The target is a four helix bundle protein from Bacteroidota.

Target sequence: MVTIKNFEDLAIWRMSREIVNQFYRDFRKCRDFGFRDQATRAGISIMNNISEGFCRGSDAEFRQFLDISKGSAGEVKNMYYIAEDQEYISGSEALLRRNKLQQLINSLSKFIKYLKSNNR

Starting nanobody, numbered sequentially along its chain: QVQLVESGGGLVQAGGSLRLSCAASGFTEPPLIEAWYRQAPGKEREWVAAIQVISGRTKYADSVKGRFTISRDNAKNTVYLQMNSLKPEDTAVYYCYVLQLDEYWGQGTQVTVSA

In silico complex, binder last:
């Protein structure tokens, strides 16, 4: 039976989890520790804010946390430009990562729009 | 591939009832939102009812509150719109809408309410 009460069931959460896992793989051997630390905090923030917002239980609070998650997703997308320019990853890998971040950003934007109080 | 298959439209007299169905297939994960929109001749498409799939919370346009009920069958991955006390003003093409990561639209089903 499908349980629809858990944030683990949210497509945006599952996608954020994939993004975080890929980020850790991309930068595991990266020696730019300042970059890694900042990008890691931003990446974890994407995922944390989705789960936190869901657990607050109201659409208004969920929307507020999803706005934060969207901002963090933009930050990680930006950091994949930095990673490409510094040759921490290849240009083709960076493009794939940014496209996935953009897909998450677009989905968050549409869901946030739905969660607004007047709902259209 | 994702498919939305609508059914249940038709011709009904004012005061009658219809139940629209939208069977969704090809999704690997539950959607975020399932909704019904409608478009009457010469008018813009308007939102009618929505359900936030994971929480079960529903919302309705003021014009249909108390008459229409959105629901879903999680096992069948199907969303319903129960339309009661239908009015000629409810005449429109009704569209199923799903948001997962992307937006998906059905082809629409005609509902005609005669006086």
């Amino acid at each position: 039976m499908v349980t629809i009460k858990n944030f683990e069931d949210l497509a945006i959460w599952r996608m954020s989890r994939e993004i975080v896992n890929q980020f850790y793989r991309d930068f595991r051997k990266c020696r730019d520790f300042g970059f890694r630390d900042q990008a890691t905090r931003a990446g974890i923030s994407i995922m944390n804010n989705i789960s936190e917002g869901f657990c607050r239980g109201s659409d208004a609070e969920f929307r507020q946390f999803l706005d934060i998650s969207k901002g963090s997703a933009g930050e990680v997308k930006n950091m994949y430009y930095i990673a490409e320019d510094q040759e921490y990853i290849s240009g083709s890998e960076a493009l794939l990562r940014r496209n996935k971040l953009q897909q998450l950003i677009n989905s968050l934007s549409k869901f946030i729009k739905y969660l607004k109080s007047n709902n259209r | 591939q994702v498919q939305l298959v609508e059914s249940g439209g038709g011709l009904v007299q004012a005061g009658g009832s219809l139940r629209l169905s939208c069977a969704a297939s090809g999704f690997t994960e539950p959607p975020l939102i399932e909704a019904w929109y409608r478009q009457a001749p010469g008018k813009e498409r308007e939102w009618v009812a929505a359900i936030q799939v994971i929480s079960g919370r529903t919302k309705y346009a003021d014009s249909v509150k108390g008459r229409f009920t959105i629901s879903r069958d999680n096992a069948k991955n199907t969303v319903y719109l129960q339309m009661n006390s239908l009015k000629p003003e409810d005449t429109a093409v009704y569209y199923c809408y799903v948001l997962q990561l992307d937006e998906y639209w059905g082809q629409g089903t005609q509902v005609t309410v005669s006086a």

All structures and binding effects described here come from computation, not from measurement.

Predicted affinity after I33T stands far below that of the starting nanobody, which remains the working design. In the binder's CDR1, I33 rests against the target's helical aromatics F111 and Y114. Threonine is also branched but is smaller and polar, so it probably covers these rings poorly. The mutant cannot be placed reliably on the target.

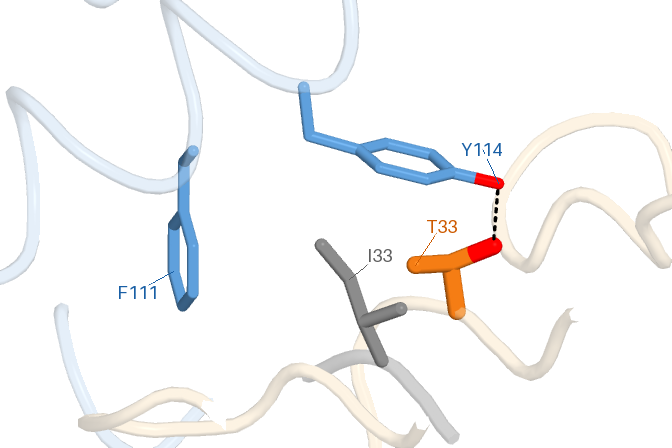
I33T beside target F111 and Y114, with the old side chain gray, the new one orange and target residues blue. In every panel, a dashed line is a polar contact in that particular model; the text counts only contacts that most of the models share.

Under Q100T/E103Y, modelled binding is much worse, and neither CDR3 mutation is kept. Binder Q100 only grazes target A11 and S107, while binder E103 lies against target K110. Tyrosine removes a negative charge beside that lysine, a plausible cost, but the mutant has no dependable bound structure and either mutation could be responsible.

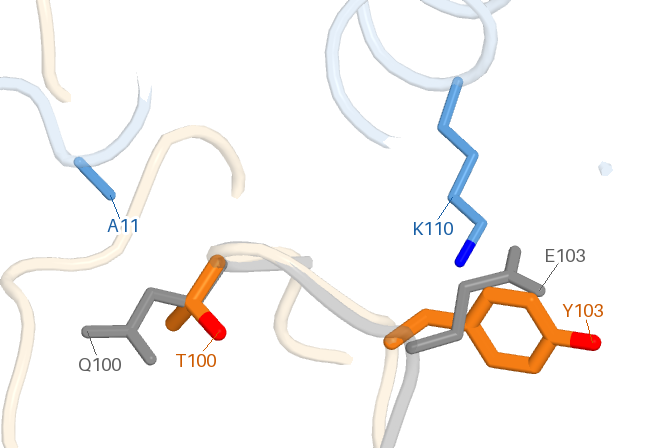
Q100T/E103Y with target A11 and K110.

Of the working design and the Q52K/V53I mutant, the better predicted binder is by far the working design. In CDR2, Q52 hydrogen-bonds to target D59 and leans on target F111, whereas V53 just brushes target I4. Lysine might seem a natural partner for aspartate, yet no convincing complex emerges. Its length may be awkward here, or the bulkier I53 may interfere.

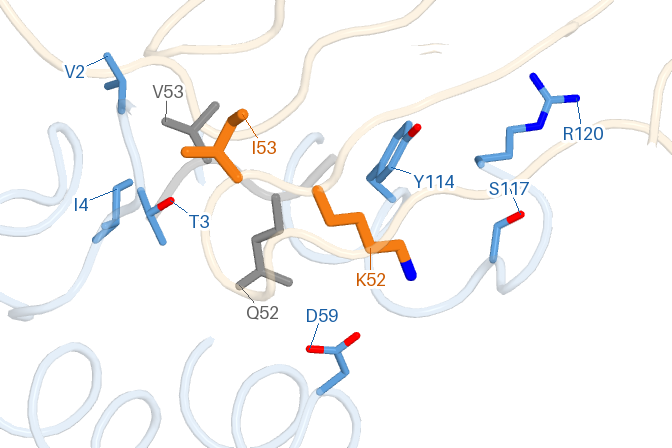
Q52K/V53I near target T3, I4, D59 and Y114.

Carrying L99W, the nanobody is expected to bind far worse than the working design, so leucine stays. This CDR3 residue sits against target K110 and F111. Tryptophan is hydrophobic too, but its large, rigid ring may not fit against the helix, although the mutant's placement is too uncertain to show a clash.

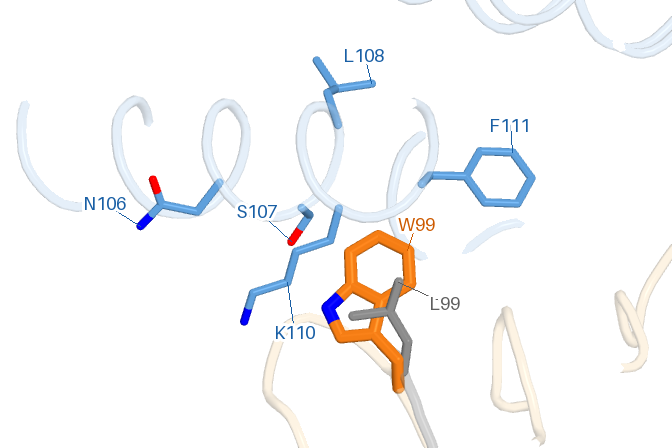
L99W among target residues including S107, K110 and F111.

The P30V/K59P mutant's computed grip is looser than before, and it is set aside. In CDR1, P30 skims target D9, A11 and R14, while V30 settles against target I4. In CDR2, proline gives up the salt bridge from binder K59 to target D59 and scarcely reaches target N118. The whole binder shifts: its V53 gains contact and a backbone hydrogen bond with target I4, its I54 trades target K5 and D9 for F62, and its Q52 loses the hydrogen bond to target D59. The new contacts apparently fail to repay these losses.

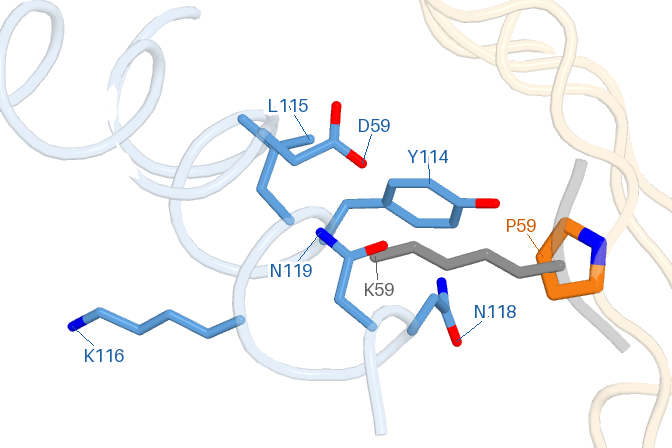
K59P with target D59, Y114 and N118.

After K59F/D102N, predicted affinity falls far below that of the working design, which is retained. Phenylalanine cannot form the salt bridge to target D59, a loss shared with proline and a possible reason for both results. However, binder D102, lightly touching target Q103 and K110 from CDR3, also loses its charge, and no trustworthy complex is available to interpret.

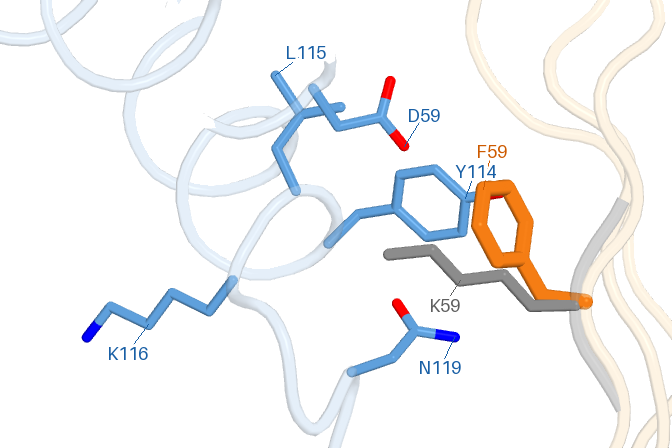
K59F laid onto the earlier design's pose, near target D59, Y114 and L115.

Under Q52N/I54V, computed binding is better, and this mutant becomes the working design. Both CDR2 side chains shorten while keeping their chemistry. N52 preserves the hydrogen bond to target D59 and moves from target F111 to Y114. Where binder I54 spreads over target I4, K5, D9, L10 and F54, valine meets target F54 and F111. Elsewhere, binder E29 picks up target A11 and binder L32 lets go of target I12. Shorter residues may seat the loop better on the aromatics, but neither mutation can be credited alone.

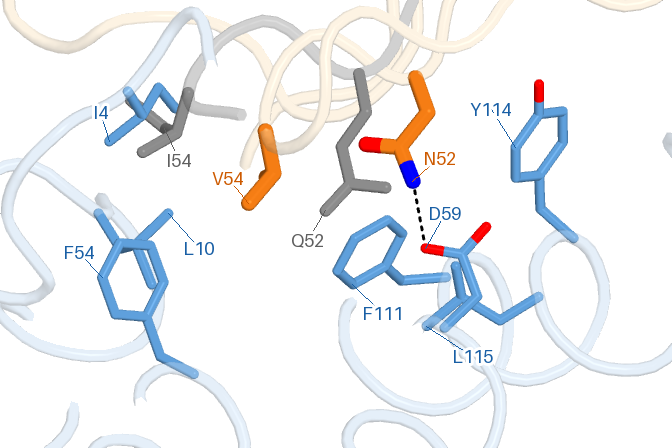
Q52N/I54V with target F54, D59, F111 and Y114.

Between the working design and the L32I/Q100S mutant, the predictions strongly prefer the working design. Binder position 32, in CDR1, contacts target F111 as either leucine or isoleucine. Binder S100 keeps the backbone hydrogen bond that Q100 now makes to target S107, but loses the contact with target A11. Such modest differences do not explain so large a drop.

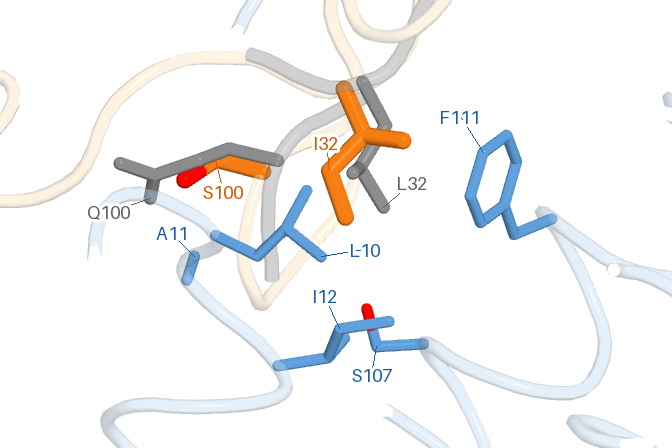
L32I/Q100S beside target A11, I12, S107 and F111.

Carrying E34D/V54I, the nanobody is predicted to bind much like the working design, so neither mutation is adopted. Binder position 34, in CDR1, makes no lasting target contact with either acid. Restoring isoleucine at 54 keeps target F54 and F111, adds target I4, L10 and F62, and brings a backbone hydrogen bond with I4. Binder L32 also regains target I12. More contacts evidently need not mean better predicted binding.

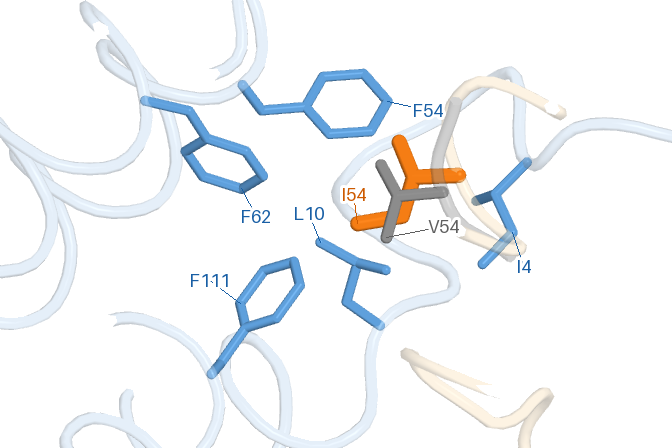
V54I among target I4, L10, F54, F62 and F111.

The L101A mutant's modelled grip is far looser than before, and leucine is retained. From CDR3, L101 covers the nonpolar helix residues A11, I12 and M15 of the target, and its backbone hydrogen-bonds to target S107. Alanine loses that bond and makes only glancing contacts. Because this is a single mutation, it argues well that the patch needs a substantial hydrophobic side chain.

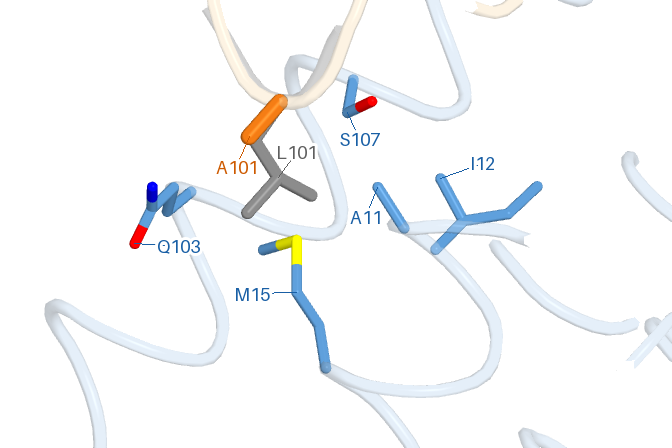
L101A with target A11, I12, M15, Q103 and S107.

Predicted affinity after Q100G stands above that of the working design, and the mutation is carried forward. Glycine gives up the glutamine's contact with target A11 but keeps the backbone hydrogen bond to target S107. Binder L101 loses its own bond to S107, while binder L32 recovers target I12. Removing the side chain may let CDR3 settle more comfortably. Since the A11 contact is dispensable, suspicion for the L32I/Q100S result moves toward L32I, though serine may simply lack glycine's backbone freedom.

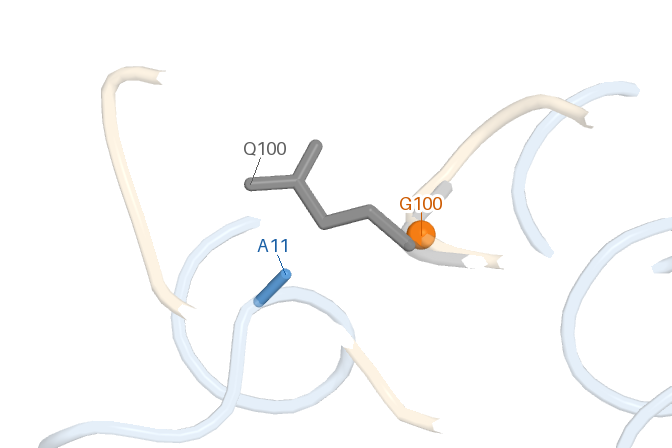
Q100G next to target A11.

Under R57L, computed binding is essentially unaffected, and the working design keeps arginine. Binder R57, in CDR2, forms a salt bridge with target D59, whereas leucine hardly reaches target D59 and Y114. The bridge seems to contribute little, as often happens when water competes for charged groups.

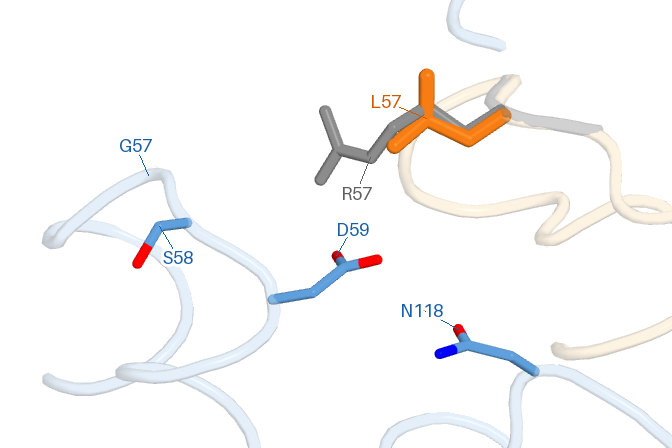
R57L near target G57, S58, D59 and N118.

Of the working design and the E29L/I33L mutant, the better predicted binder is the mutant, which takes over as the working design. In CDR1, L29 keeps the contact with target A11 and replaces a salt bridge to target R14 with close contact, plausibly along the arginine's hydrocarbon stem. Binder L33 holds target Y114 but leaves F111, which binder N52 now reaches. Binder V53 gains target T3, and binder K59 hydrogen-bonds to the backbone of target S117. Better nonpolar fit is a reasonable explanation, but the two mutations' shares are unknown.

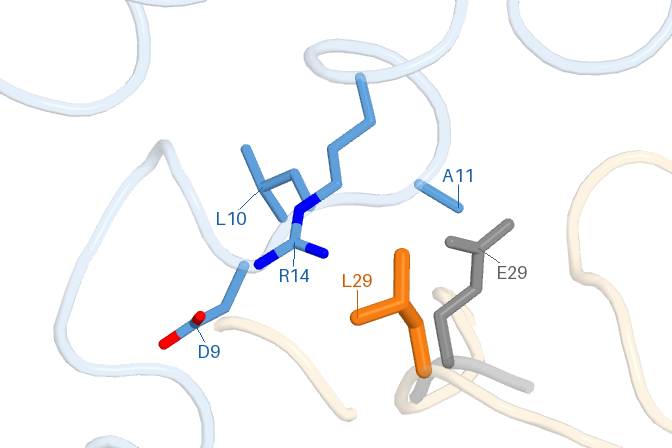
E29L with target D9, L10, A11 and R14.

Carrying L32P/V54P, the nanobody is expected to bind far worse, so both prolines are discarded. In the working design, L32 rests on target I12 and F111. Binder V54 by now nestles among target I4, L10, F54 and F111 and shares a backbone hydrogen bond with I4. Proline restricts the backbone and lacks an amide hydrogen, so it could distort either loop or upset that bond. No reliable binding arrangement is found.

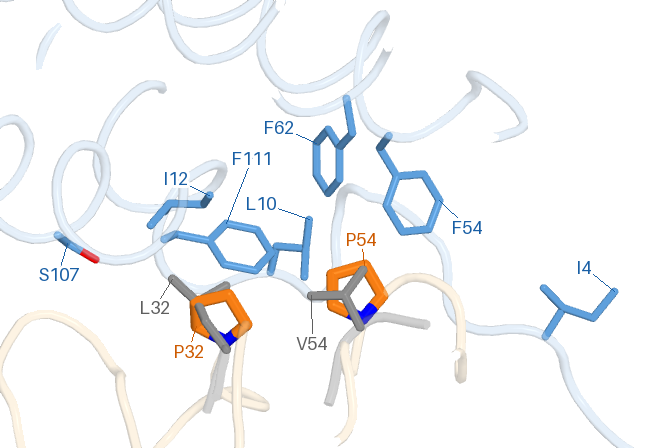
L32P/V54P among target I4, L10, I12, F54 and F111.

The E103D mutant's predicted grip is hardly tighter or looser than before, and glutamate stays. Either acid at this CDR3 position lies against target K110 and forms a salt bridge with it, suggesting that exact length matters little. Elsewhere, binder V54 gains target F62, while binder V53 and L101 lose contact with target T3 and Q103, respectively.

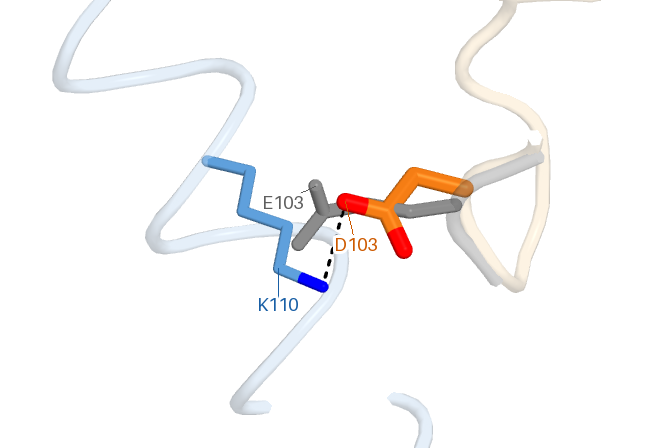
E103D beside target K110.

Computed affinity after Y97V stands far below that of the working design, which keeps its tyrosine. At the base of CDR3, Y97 only skirts target K110, and valine makes no consistent contact. Binder V53 loses its contact and backbone hydrogen bond with target T3, while framework residue N74 gains target V2. The direct contacts do not account for the loss; the tyrosine may instead support the binder's own loops.

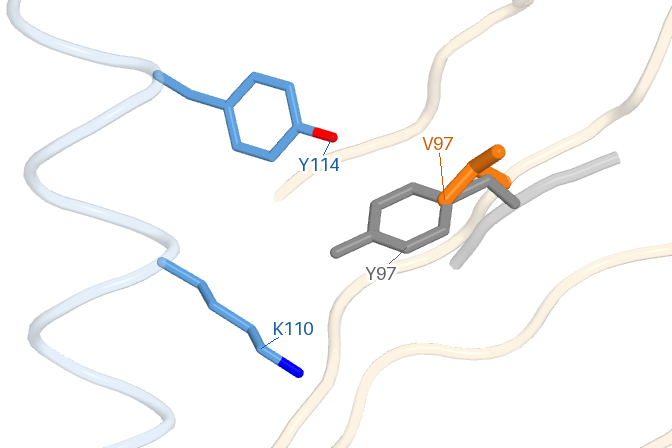
Y97V with target K110 and Y114.

Under S55W, modelled binding is worse, so serine remains. In CDR2, S55 has only faint contact with target V2 and D59, whereas tryptophan spreads across target G57, S58, D59 and F62. Meanwhile, binder V53 loses its contact and hydrogen bond with target T3, and binder V54 loses target L10. The ring probably gains its new surface by unseating its neighbors.

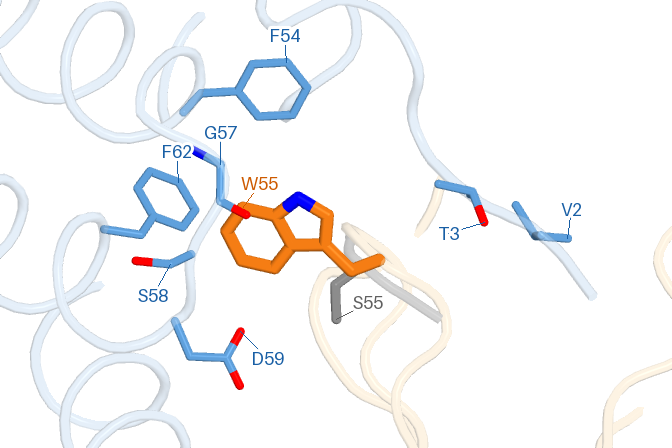
S55W near target T3, G57, S58, D59 and F62.

The best design overall is the working design carrying E29L/I33L/Q52N/I54V/Q100G. It is predicted to bind far better than the starting nanobody, and its interface is modelled with confidence.

Final sequence: QVQLVESGGGLVQAGGSLRLSCAASGFTLPPLLEAWYRQAPGKEREWVAAINVVSGRTKYADSVKGRFTISRDNAKNTVYLQMNSLKPEDTAVYYCYVLGLDEYWGQGTQVTVSA

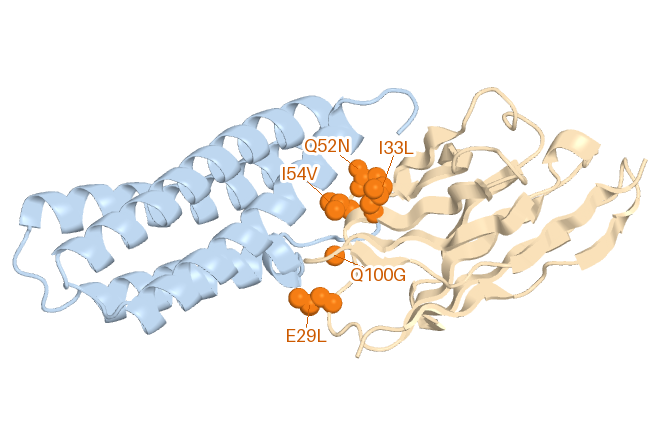
The whole final complex, with the target pale blue, the binder pale orange and side chains that differ from the start as orange spheres.

For this target, the predictions favor medium-sized aliphatic side chains over the nonpolar helix surfaces. Binder L101 on target A11, I12 and M15, and binder L99 on target K110 and F111, have support from single mutations, as does a hydrophobic residue at binder position 33 beside target Y114. Binder L29, L32 and V54 extend this cover across target A11, R14, I12, F111 and F54, though their evidence comes from paired mutations.

Around that core, the favored design places a short amide at binder position 52 to hydrogen-bond with target D59, glycine at 100 with its backbone bonded to target S107, and either acid at 103 facing target K110. It retains binder K59, which ends up hydrogen-bonded to the backbone of target Y114 and S117, and binder Y97 despite its slight contact. The salt bridges from binder positions 29 and 57 appear expendable.

The predictions disfavor threonine at binder position 33, valine at 97, alanine at 101 and tryptophan at 55 or 99. Less certainly, they also argue against new prolines in the contacting loops. They reward side chains that fit the existing surface while leaving their neighbors well seated.